# A helical minibinder against a CheY-like receiver domain

The target is a CheY chemotaxis protein, or CheY-like receiver domain, from Devosia crocina.

Target sequence: MSGLGGRRVLIVEDEYMLAMDLVEHVSRLGAEVFGPVASLNEAEQLVRSGIDCAVLDINVRGEMSFGLADNLARHGVPFVFATGYECAMIPERFSGVKCCTKPCLPQDVAAMLASLFH

Starting binder sequence: MSEKQKKLLKEILESYEKFKKGEISREELLFALYLFLYALKGEVGLSREDQKKIYKPYREATRAIREGKPKEEILKAFEEFIKVVKEVLERLSQ

This is the structural model for those sequences.
């Protein structure tokens, strides 16, 4: 039984190996994965195509994802951050957003995502 | 290979030996493999192509372990993963 069955999950992560490992775990929970993308511009396009939730790295190839996070919030799309050691640097406007400091176990990230819907 | 890279390889090989002996669980080995992959990424600036090369056998090994495949099949997949990692690290050290 999946905790993410039928959910369309956007994954924004620029490290290929880590992104694919997260894709594997999220997919095993029944989600349809959008991405993974390593570009904030590609991520914005996928948001417009309709997603149910997202996992965002804060620093994507040197660019902060906070503008993308604002866009997700504006569209009512819940999300979580998964980042190196930058959870403390998250702007206060996202203080209610769950954040995992890497290394994040993929199953823990998946649990955080599932918790967005329960 | 650097001393840090050699240490990482030694540690994952030791974890696999413990798994074979029943001293650690399937879940503990999977966790060790994840941490190895994460630490390797942090130690070496891998190109996207090298990351793809490493991830393929990593996925095969972790899937075999997670699915409870026969020990011989798990060993073959694990050895392929380690072989590919060593090949990439040796090439990058030249």
């Amino acid at each position: 039984m999946s905790g993410l069955g039928g959910r369309r999950v956007l994954i924004v992560e620029d490290e290929y190996m880590l992104a694919m490992d997260l894709v594997e775990h999220v997919s095993r929970l029944g989600a349809e994965v959008f991405g993974p993308v390593a570009s904030l511009n590609e991520a914005e396009q996928l948001v417009r195509s309709g997603i149910d939730c997202a996992v965002l790295d804060i620093n994507v190839r040197g660019e902060m994802s906070f503008g993308l996070a604002d866009n997700l919030a504006r569209h009512g799309v819940p999300f979580v951050f998964a980042t190196g050691y930058e959870c403390a640097m998250i702007p206060e406007r996202f203080s209610g957003v769950k954040c995992c400091t890497k290394p994040c176990l993929p199953q823990d990230v998946a649990a955080m995502l599932a918790s967005l819907f329960h | 290979m650097s001393e840090k890279q050699k240490k990482l390889l030694k540690e994952i090989l030791e974890s696999y030996e413990k798994f074979k002996k029943g001293e650690i669980s399937r879940e503990e080995l999977l966790f060790a493999l994840y941490l190895f992959l994460y630490a390797l990424k942090g130690e070496v600036g891998l190109s996207r192509e090298d990351q793809k090369k490493i991830y393929k056998p990593y996925r095969e090994a972790t899937r075999a372990i997670r699915e409870g495949k026969p020990k011989e099949e798990i060993l073959k997949a694990f050895e392929e993963f380690i072989k590919v990692v060593k090949e990439v690290l040796e090439r990058l050290s030249q």

All structures and changes in binding described here are computed, and none has been confirmed by measurement.

## Aromatic contacts of helices 2 and 3

Trial 1 is Y34→W + L35→V, in binder helix 2. Y34 lies against target C104, L105 and P106 and hydrogen-bonds to the C104 backbone, while L35 grazes target P103. Predicted affinity decreases relative to the starting design, and the variant cannot be placed reliably. The larger ring may fit this loop poorly, or valine may be too short.

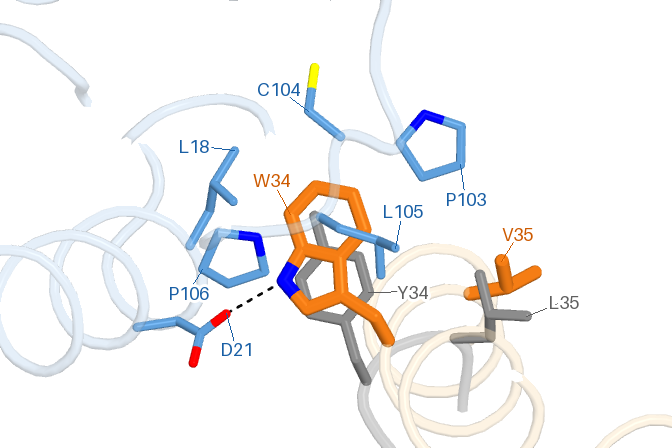
Y34→W + L35→V near target P103 to P106, with old side chains gray, new ones orange and target residues blue. Here and below, any dashes link polar atoms that lie close in one sampled model; some don't hold up in repeat predictions, and the text doesn't count them.

Trial 2 makes Y38→V + R63→Y. Binder Y38 rests on target L18, K102 and P103, and R63, in helix 3, forms a salt bridge with target E24. The result is a predicted loss, with no dependable binding geometry. Giving up either the broad ring or the charge pair could account for it.

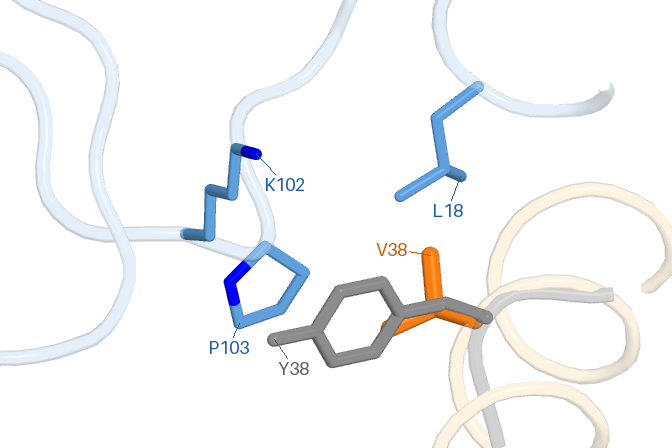
Y38→V beside target L18, K102 and P103.

Trial 3 brings I54→V + Y55→F to helix 3. I54 touches target M17, and Y55 spans target Y16, M17, M20 and D21, hydrogen-bonding to the M20 backbone. The pair is predicted to destabilize the complex, whose structure becomes uncertain. Valine may cover M17 less fully, but its effect cannot be separated from that of removing the hydroxyl.

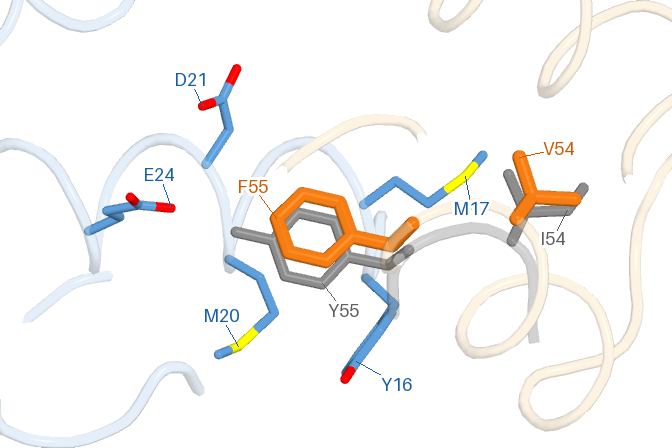
I54→V + Y55→F near target Y16, M17, M20 and D21.

Trial 4, Y55→R, replaces that same tyrosine alone. Predicted affinity decreases, and no clear binding mode emerges. Although target D21 is close, a flexible, charged chain is probably a poor substitute for a ring lying across methionines. The starting design remains the running best.

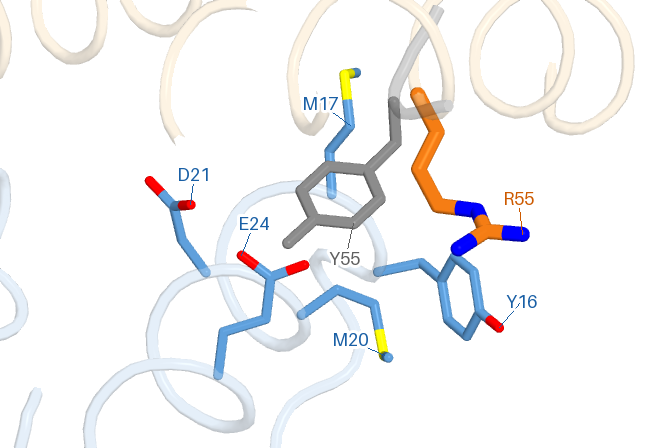
Y55→R near target M17, M20 and D21.

## The R28 edge and the M17 patch

Trial 5 is E67→D, in helix 3, where the binder's glutamate has no lasting contact with the target. This is a predicted gain, and the variant becomes the running best. D67 forms a salt bridge with target R28. Since the charge is unchanged, the shorter side chain probably holds its carboxylate in a better position.

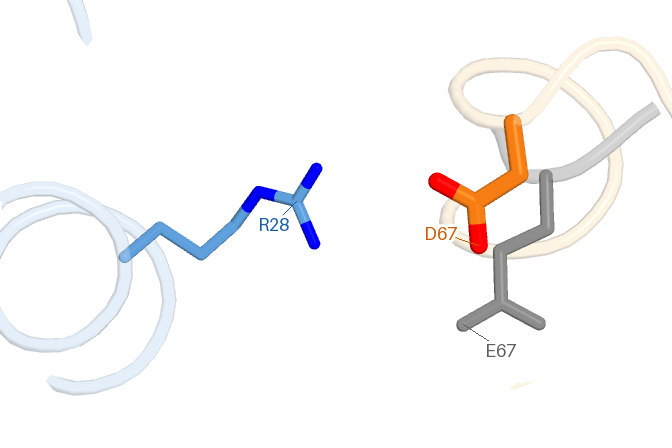
E67→D beside target R28.

Trial 6, L37→M, alters a helix 2 leucine that leans on target M17. A large predicted loss follows, and the binder has no well-defined placement. Both side chains are hydrophobic, so the site seems to depend on leucine's branched shape, which the longer, more flexible methionine lacks.

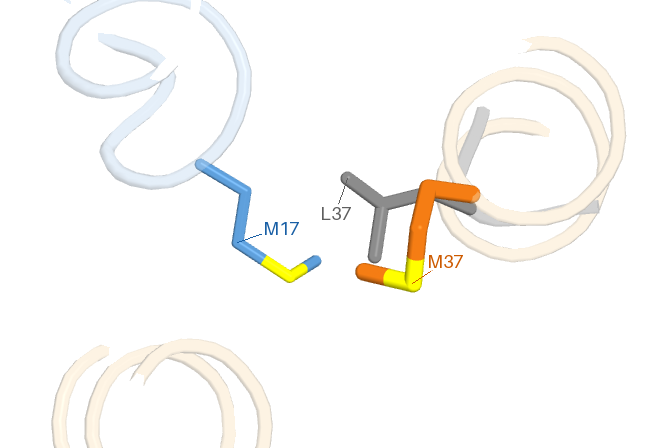
L37→M beside target M17.

Trial 7 combines Y55→L + R63→H + R66→W. Binder Y55 covers target M17, M20 and D21, R63 pairs with target E24, and R66 lies against the like-charged target R28. Predicted affinity decreases sharply, leaving no trustworthy model of the complex. The lost ring, the lost arginine at 63 and the added bulk at 66 are all possible causes.

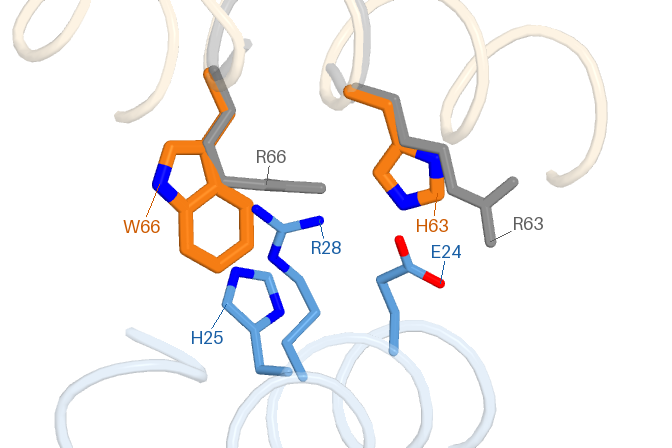
R63→H and R66→W near target E24, H25 and R28.

Trial 8 makes K41→I + Q51→Y + R63→W. Binder K41 pairs with target E15 and touches M17, Q51 hydrogen-bonds to the backbone of target Y16 and M17, and R63 pairs with E24. The set is predicted to destabilize the complex greatly. No reliable structure results, but the larger, greasier replacements may leave the target's polar groups without partners.

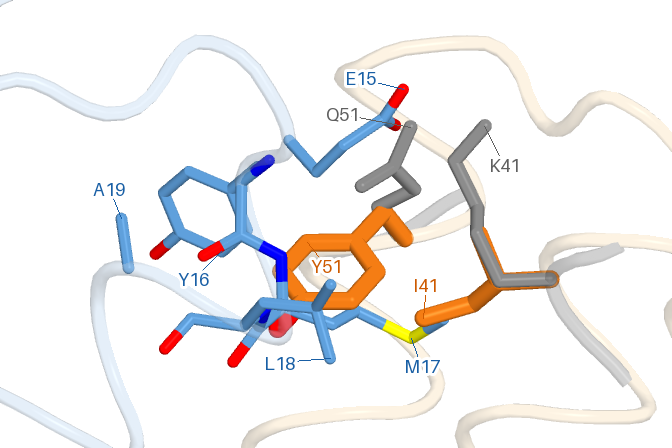
K41→I and Q51→Y near target E15 to A19.

In trial 9, F31→H + R48→Q + Q51→N, the original binder residues touch target L105, Y16 and the Y16–M17 backbone, respectively. The predicted loss is large and the binding geometry unresolved. Asparagine keeps the amide of glutamine but may not reach the backbone, though the other mutations could also contribute.

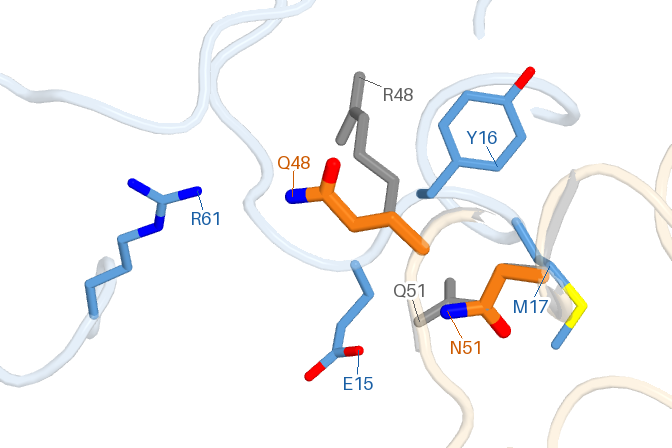
R48→Q and Q51→N near target E15, Y16, M17 and R61.

Trial 10 is R66→Y + D67→E. Both binder positions face target R28, with R66 resting against it and D67 forming a salt bridge. Predicted affinity decreases, and the variant cannot be positioned with confidence. Undoing the mutation of trial 5 is a likely reason, and the tyrosine's own effect is unknown.

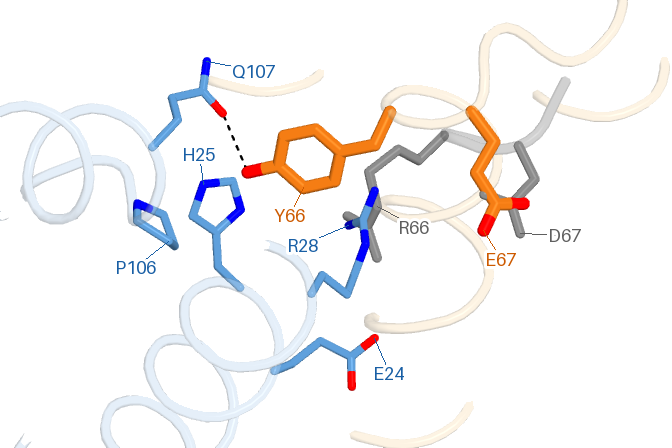
R66→Y + D67→E near target E24, H25 and R28.

Trial 11 joins L46→W + Q51→R. L46, in the loop between the binder helices, touches target M17, and Q51 bonds to the target backbone there. The outcome is a large predicted loss, again without a dependable structure. Both replacements are bigger and may crowd this patch. The running best still carries only E67→D.

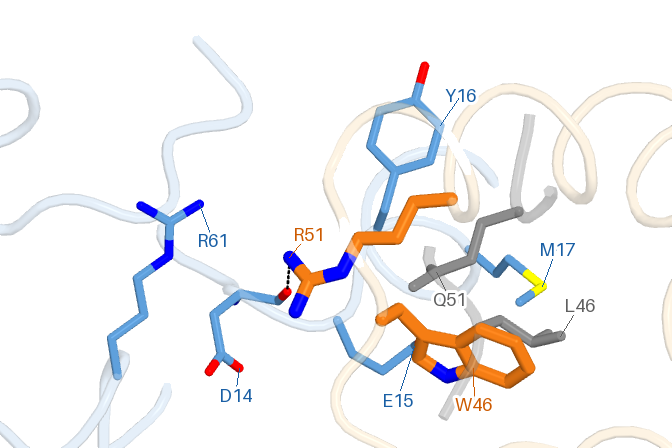
L46→W + Q51→R near target E15, Y16, M17 and R61.

## Around E15, Y16 and P103

Trial 12, K41→Q, replaces the helix 2 lysine that forms a salt bridge with target E15 and lies against M17. Predicted affinity increases greatly, making this the running best. Q41 hydrogen-bonds to E15 and to the M17 backbone and adds contact with target L18, while binder Q51 gives up its own bond to that backbone. A neutral amide, able to donate and accept hydrogen bonds, probably suits this partly hydrophobic site better than a charge.

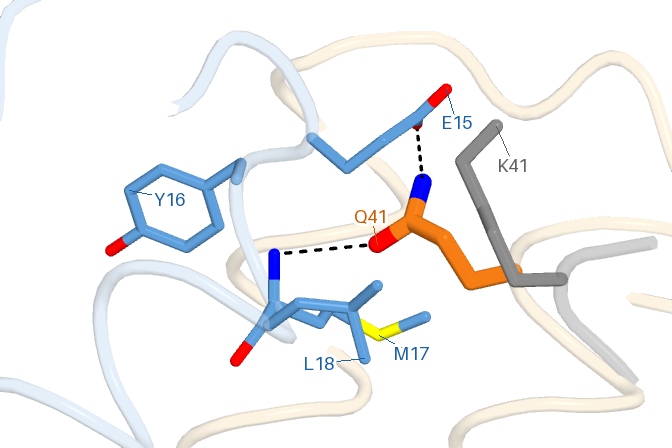
K41→Q near target E15, M17 and L18.

Trial 13, Y34→F + Y58→F, removes hydroxyls from the binder. Y34 bonds to the backbone of target C104, and Y58 only brushes target D21. Predicted affinity is essentially unchanged, and the mutations are not kept. F34 loses the hydrogen bond but covers target P103 through P106, and F58 still just brushes D21. Binder Y55 also loses contact with M17, and R66 its bond to target H25. At 34, the ring seems to matter more than the hydroxyl.

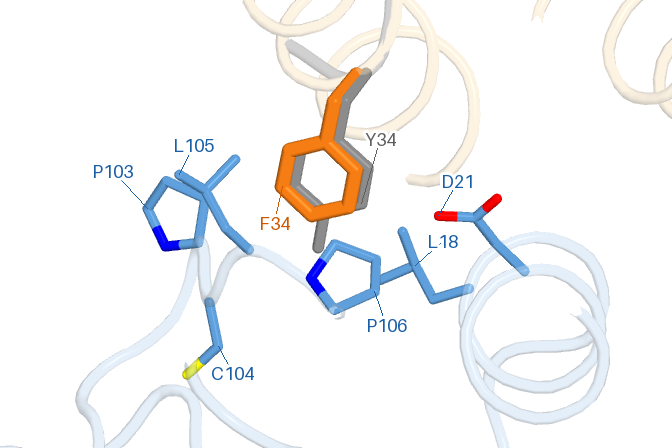
Y34→F near target P103 to P106.

Trial 14 is R48→W, at a helix 3 arginine resting on target Y16. It is predicted to destabilize the complex. W48 still touches Y16, and binder Y55 gains contact there. The bond to the M17 backbone passes from Q41 back to Q51, which also bonds to target E15. The bulky ring may disturb the arrangement around Q41.

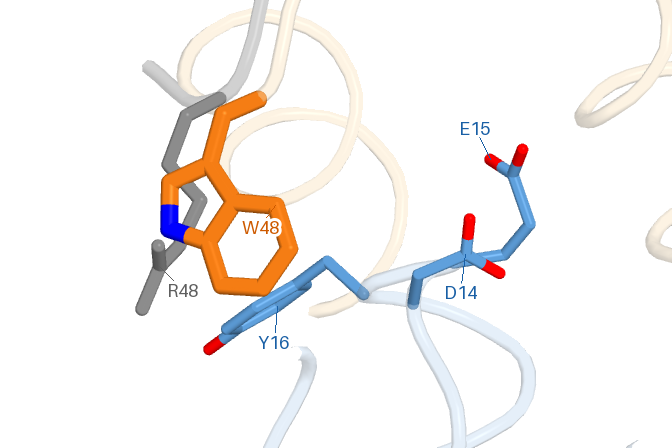
R48→W near target E15 and Y16.

Trial 15, L35→Q, changes a binder leucine that now sits against target P103. The result is a predicted loss. Q35 keeps no steady target contact, and new contacts from binder Y34 to target L18 and from Y55 to D21 do not compensate. A nonpolar side chain probably suits the proline ring better.

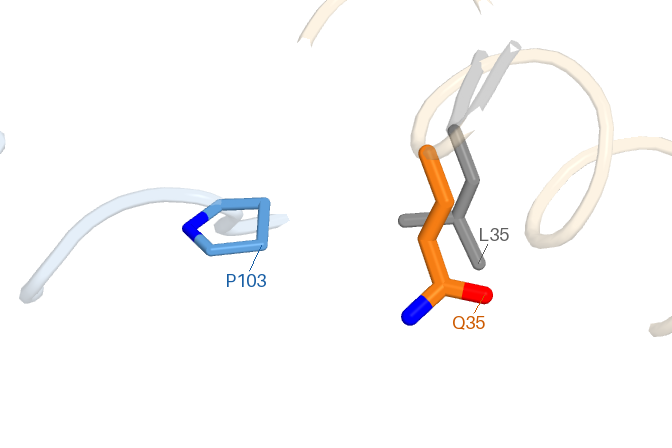
L35→Q beside target P103.

Trial 16 makes Q41→H + R48→E + R63→W. Binder Q41 engages target E15, M17 and L18, R48 touches Y16, and R63 pairs with E24. Predicted affinity decreases steeply. H41 keeps the bond to E15 but loses L18 and the M17 backbone bond, and E48 stays on Y16. W63 lies on target E24 and R28 without a salt bridge. Binder R59 pairs with E24 instead, and Q51 bonds to E15 and the M17 backbone. The changes at 41 and 63 are plausible causes, though neither is isolated.

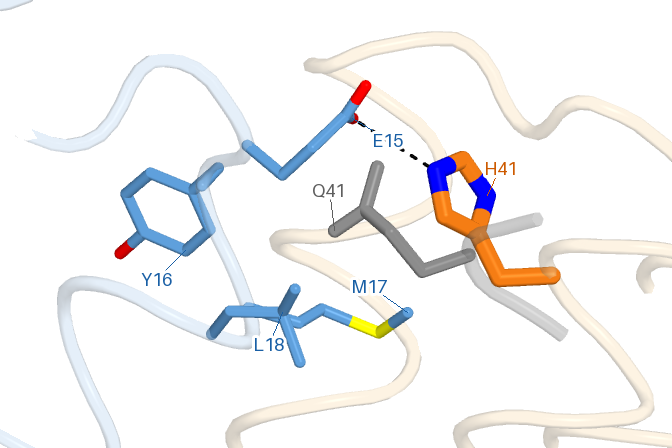
Q41→H near target E15, M17 and L18.

## The M20–R28 helix face and the flanks of helix 2

Trial 17 is Y55→F + R66→L. Binder Y55 covers target M17, M20 and D21 and bonds to the M20 backbone, while R66 bonds to target H25 and sits against R28. The pair is predicted to stabilize the complex and joins the running best. F55 keeps the packing without the hydrogen bond, L66 rests on H25 and R28, and binder Y58 now bonds to D21. Relief of the repulsion between arginines may help, though the mutations share the credit. The tolerance of F55 here suggests that I54→V was the liability in trial 3, although the background differs.

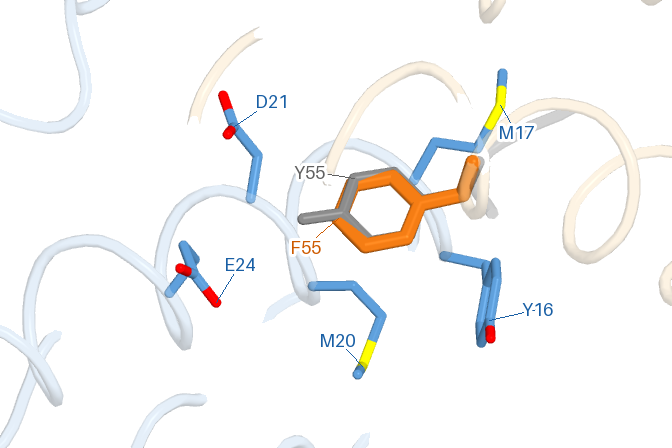
Y55→F near target M17, M20 and D21.

Trial 18 combines F31→T + G42→K + I65→V. Binder F31 touches target L105, whereas G42 and I65 have no steady contacts with the target. Predicted affinity increases, and all three are kept. T31 still meets L105, K42 forms a salt bridge with target E15, and binder Y34 gains contact with L18. V65 makes no lasting contact. The new charge pair is a plausible source of the gain, but it is not tested alone.

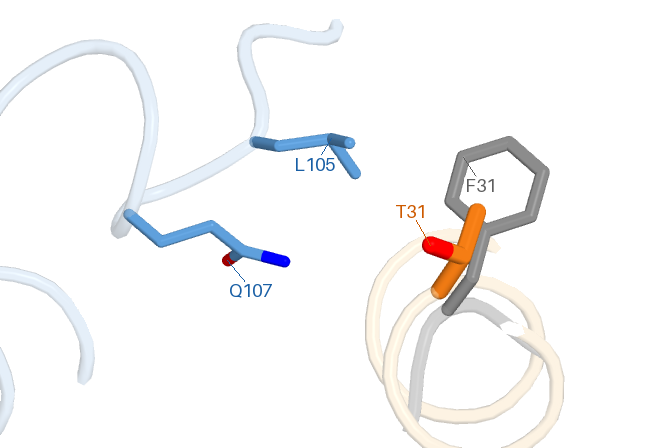
F31→T near target L105 and Q107.

## The interface as a whole

The best design overall is that of trial 18, which carries F31→T + K41→Q + G42→K + Y55→F + I65→V + R66→L + E67→D. It shows a large predicted gain over the start, and its interface is modelled with confidence.

Final binder sequence: MSEKQKKLLKEILESYEKFKKGEISREELLTALYLFLYALQKEVGLSREDQKKIFKPYREATRAVLDGKPKEEILKAFEEFIKVVKEVLERLSQ

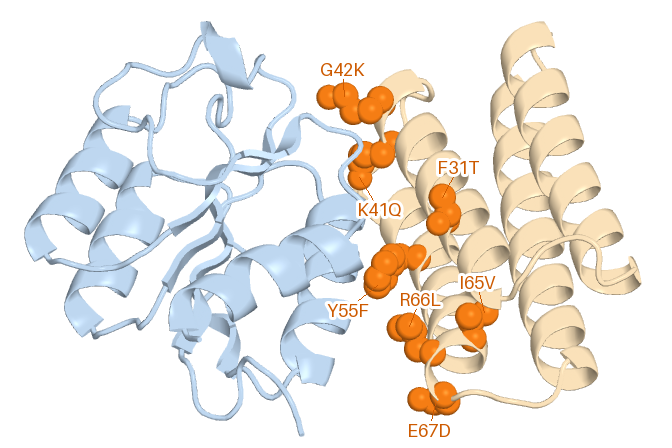
The final complex, with the target pale blue, the binder pale orange and side chains that differ from the start as orange spheres.

The predictions favor close hydrophobic packing around target M17, supplied by binder L37, I54 and an aromatic ring at 55. Along the target's K102–P106 stretch, they favor a tyrosine or phenylalanine at binder position 34, leucine at 35 and tyrosine at 38, while a small threonine is tolerated at 31.

Polar partners surround this core. The favored design offers Q41 and K42 to target E15, R48 and Q51 to Y16, Y58 to D21, and R63 to E24. At target R28, it has a neutral leucine at 66 and the short acid aspartate at 67.

The predictions argue against methionine at binder position 37, arginine at 55, glutamine at 35, tryptophan at 48 and a return to lysine at 41. Every variant that replaces Q51 or R63 is also a predicted loss, though always alongside other mutations. Near M17, matching polarity alone appears insufficient, and side-chain shape and reach deserve as much attention.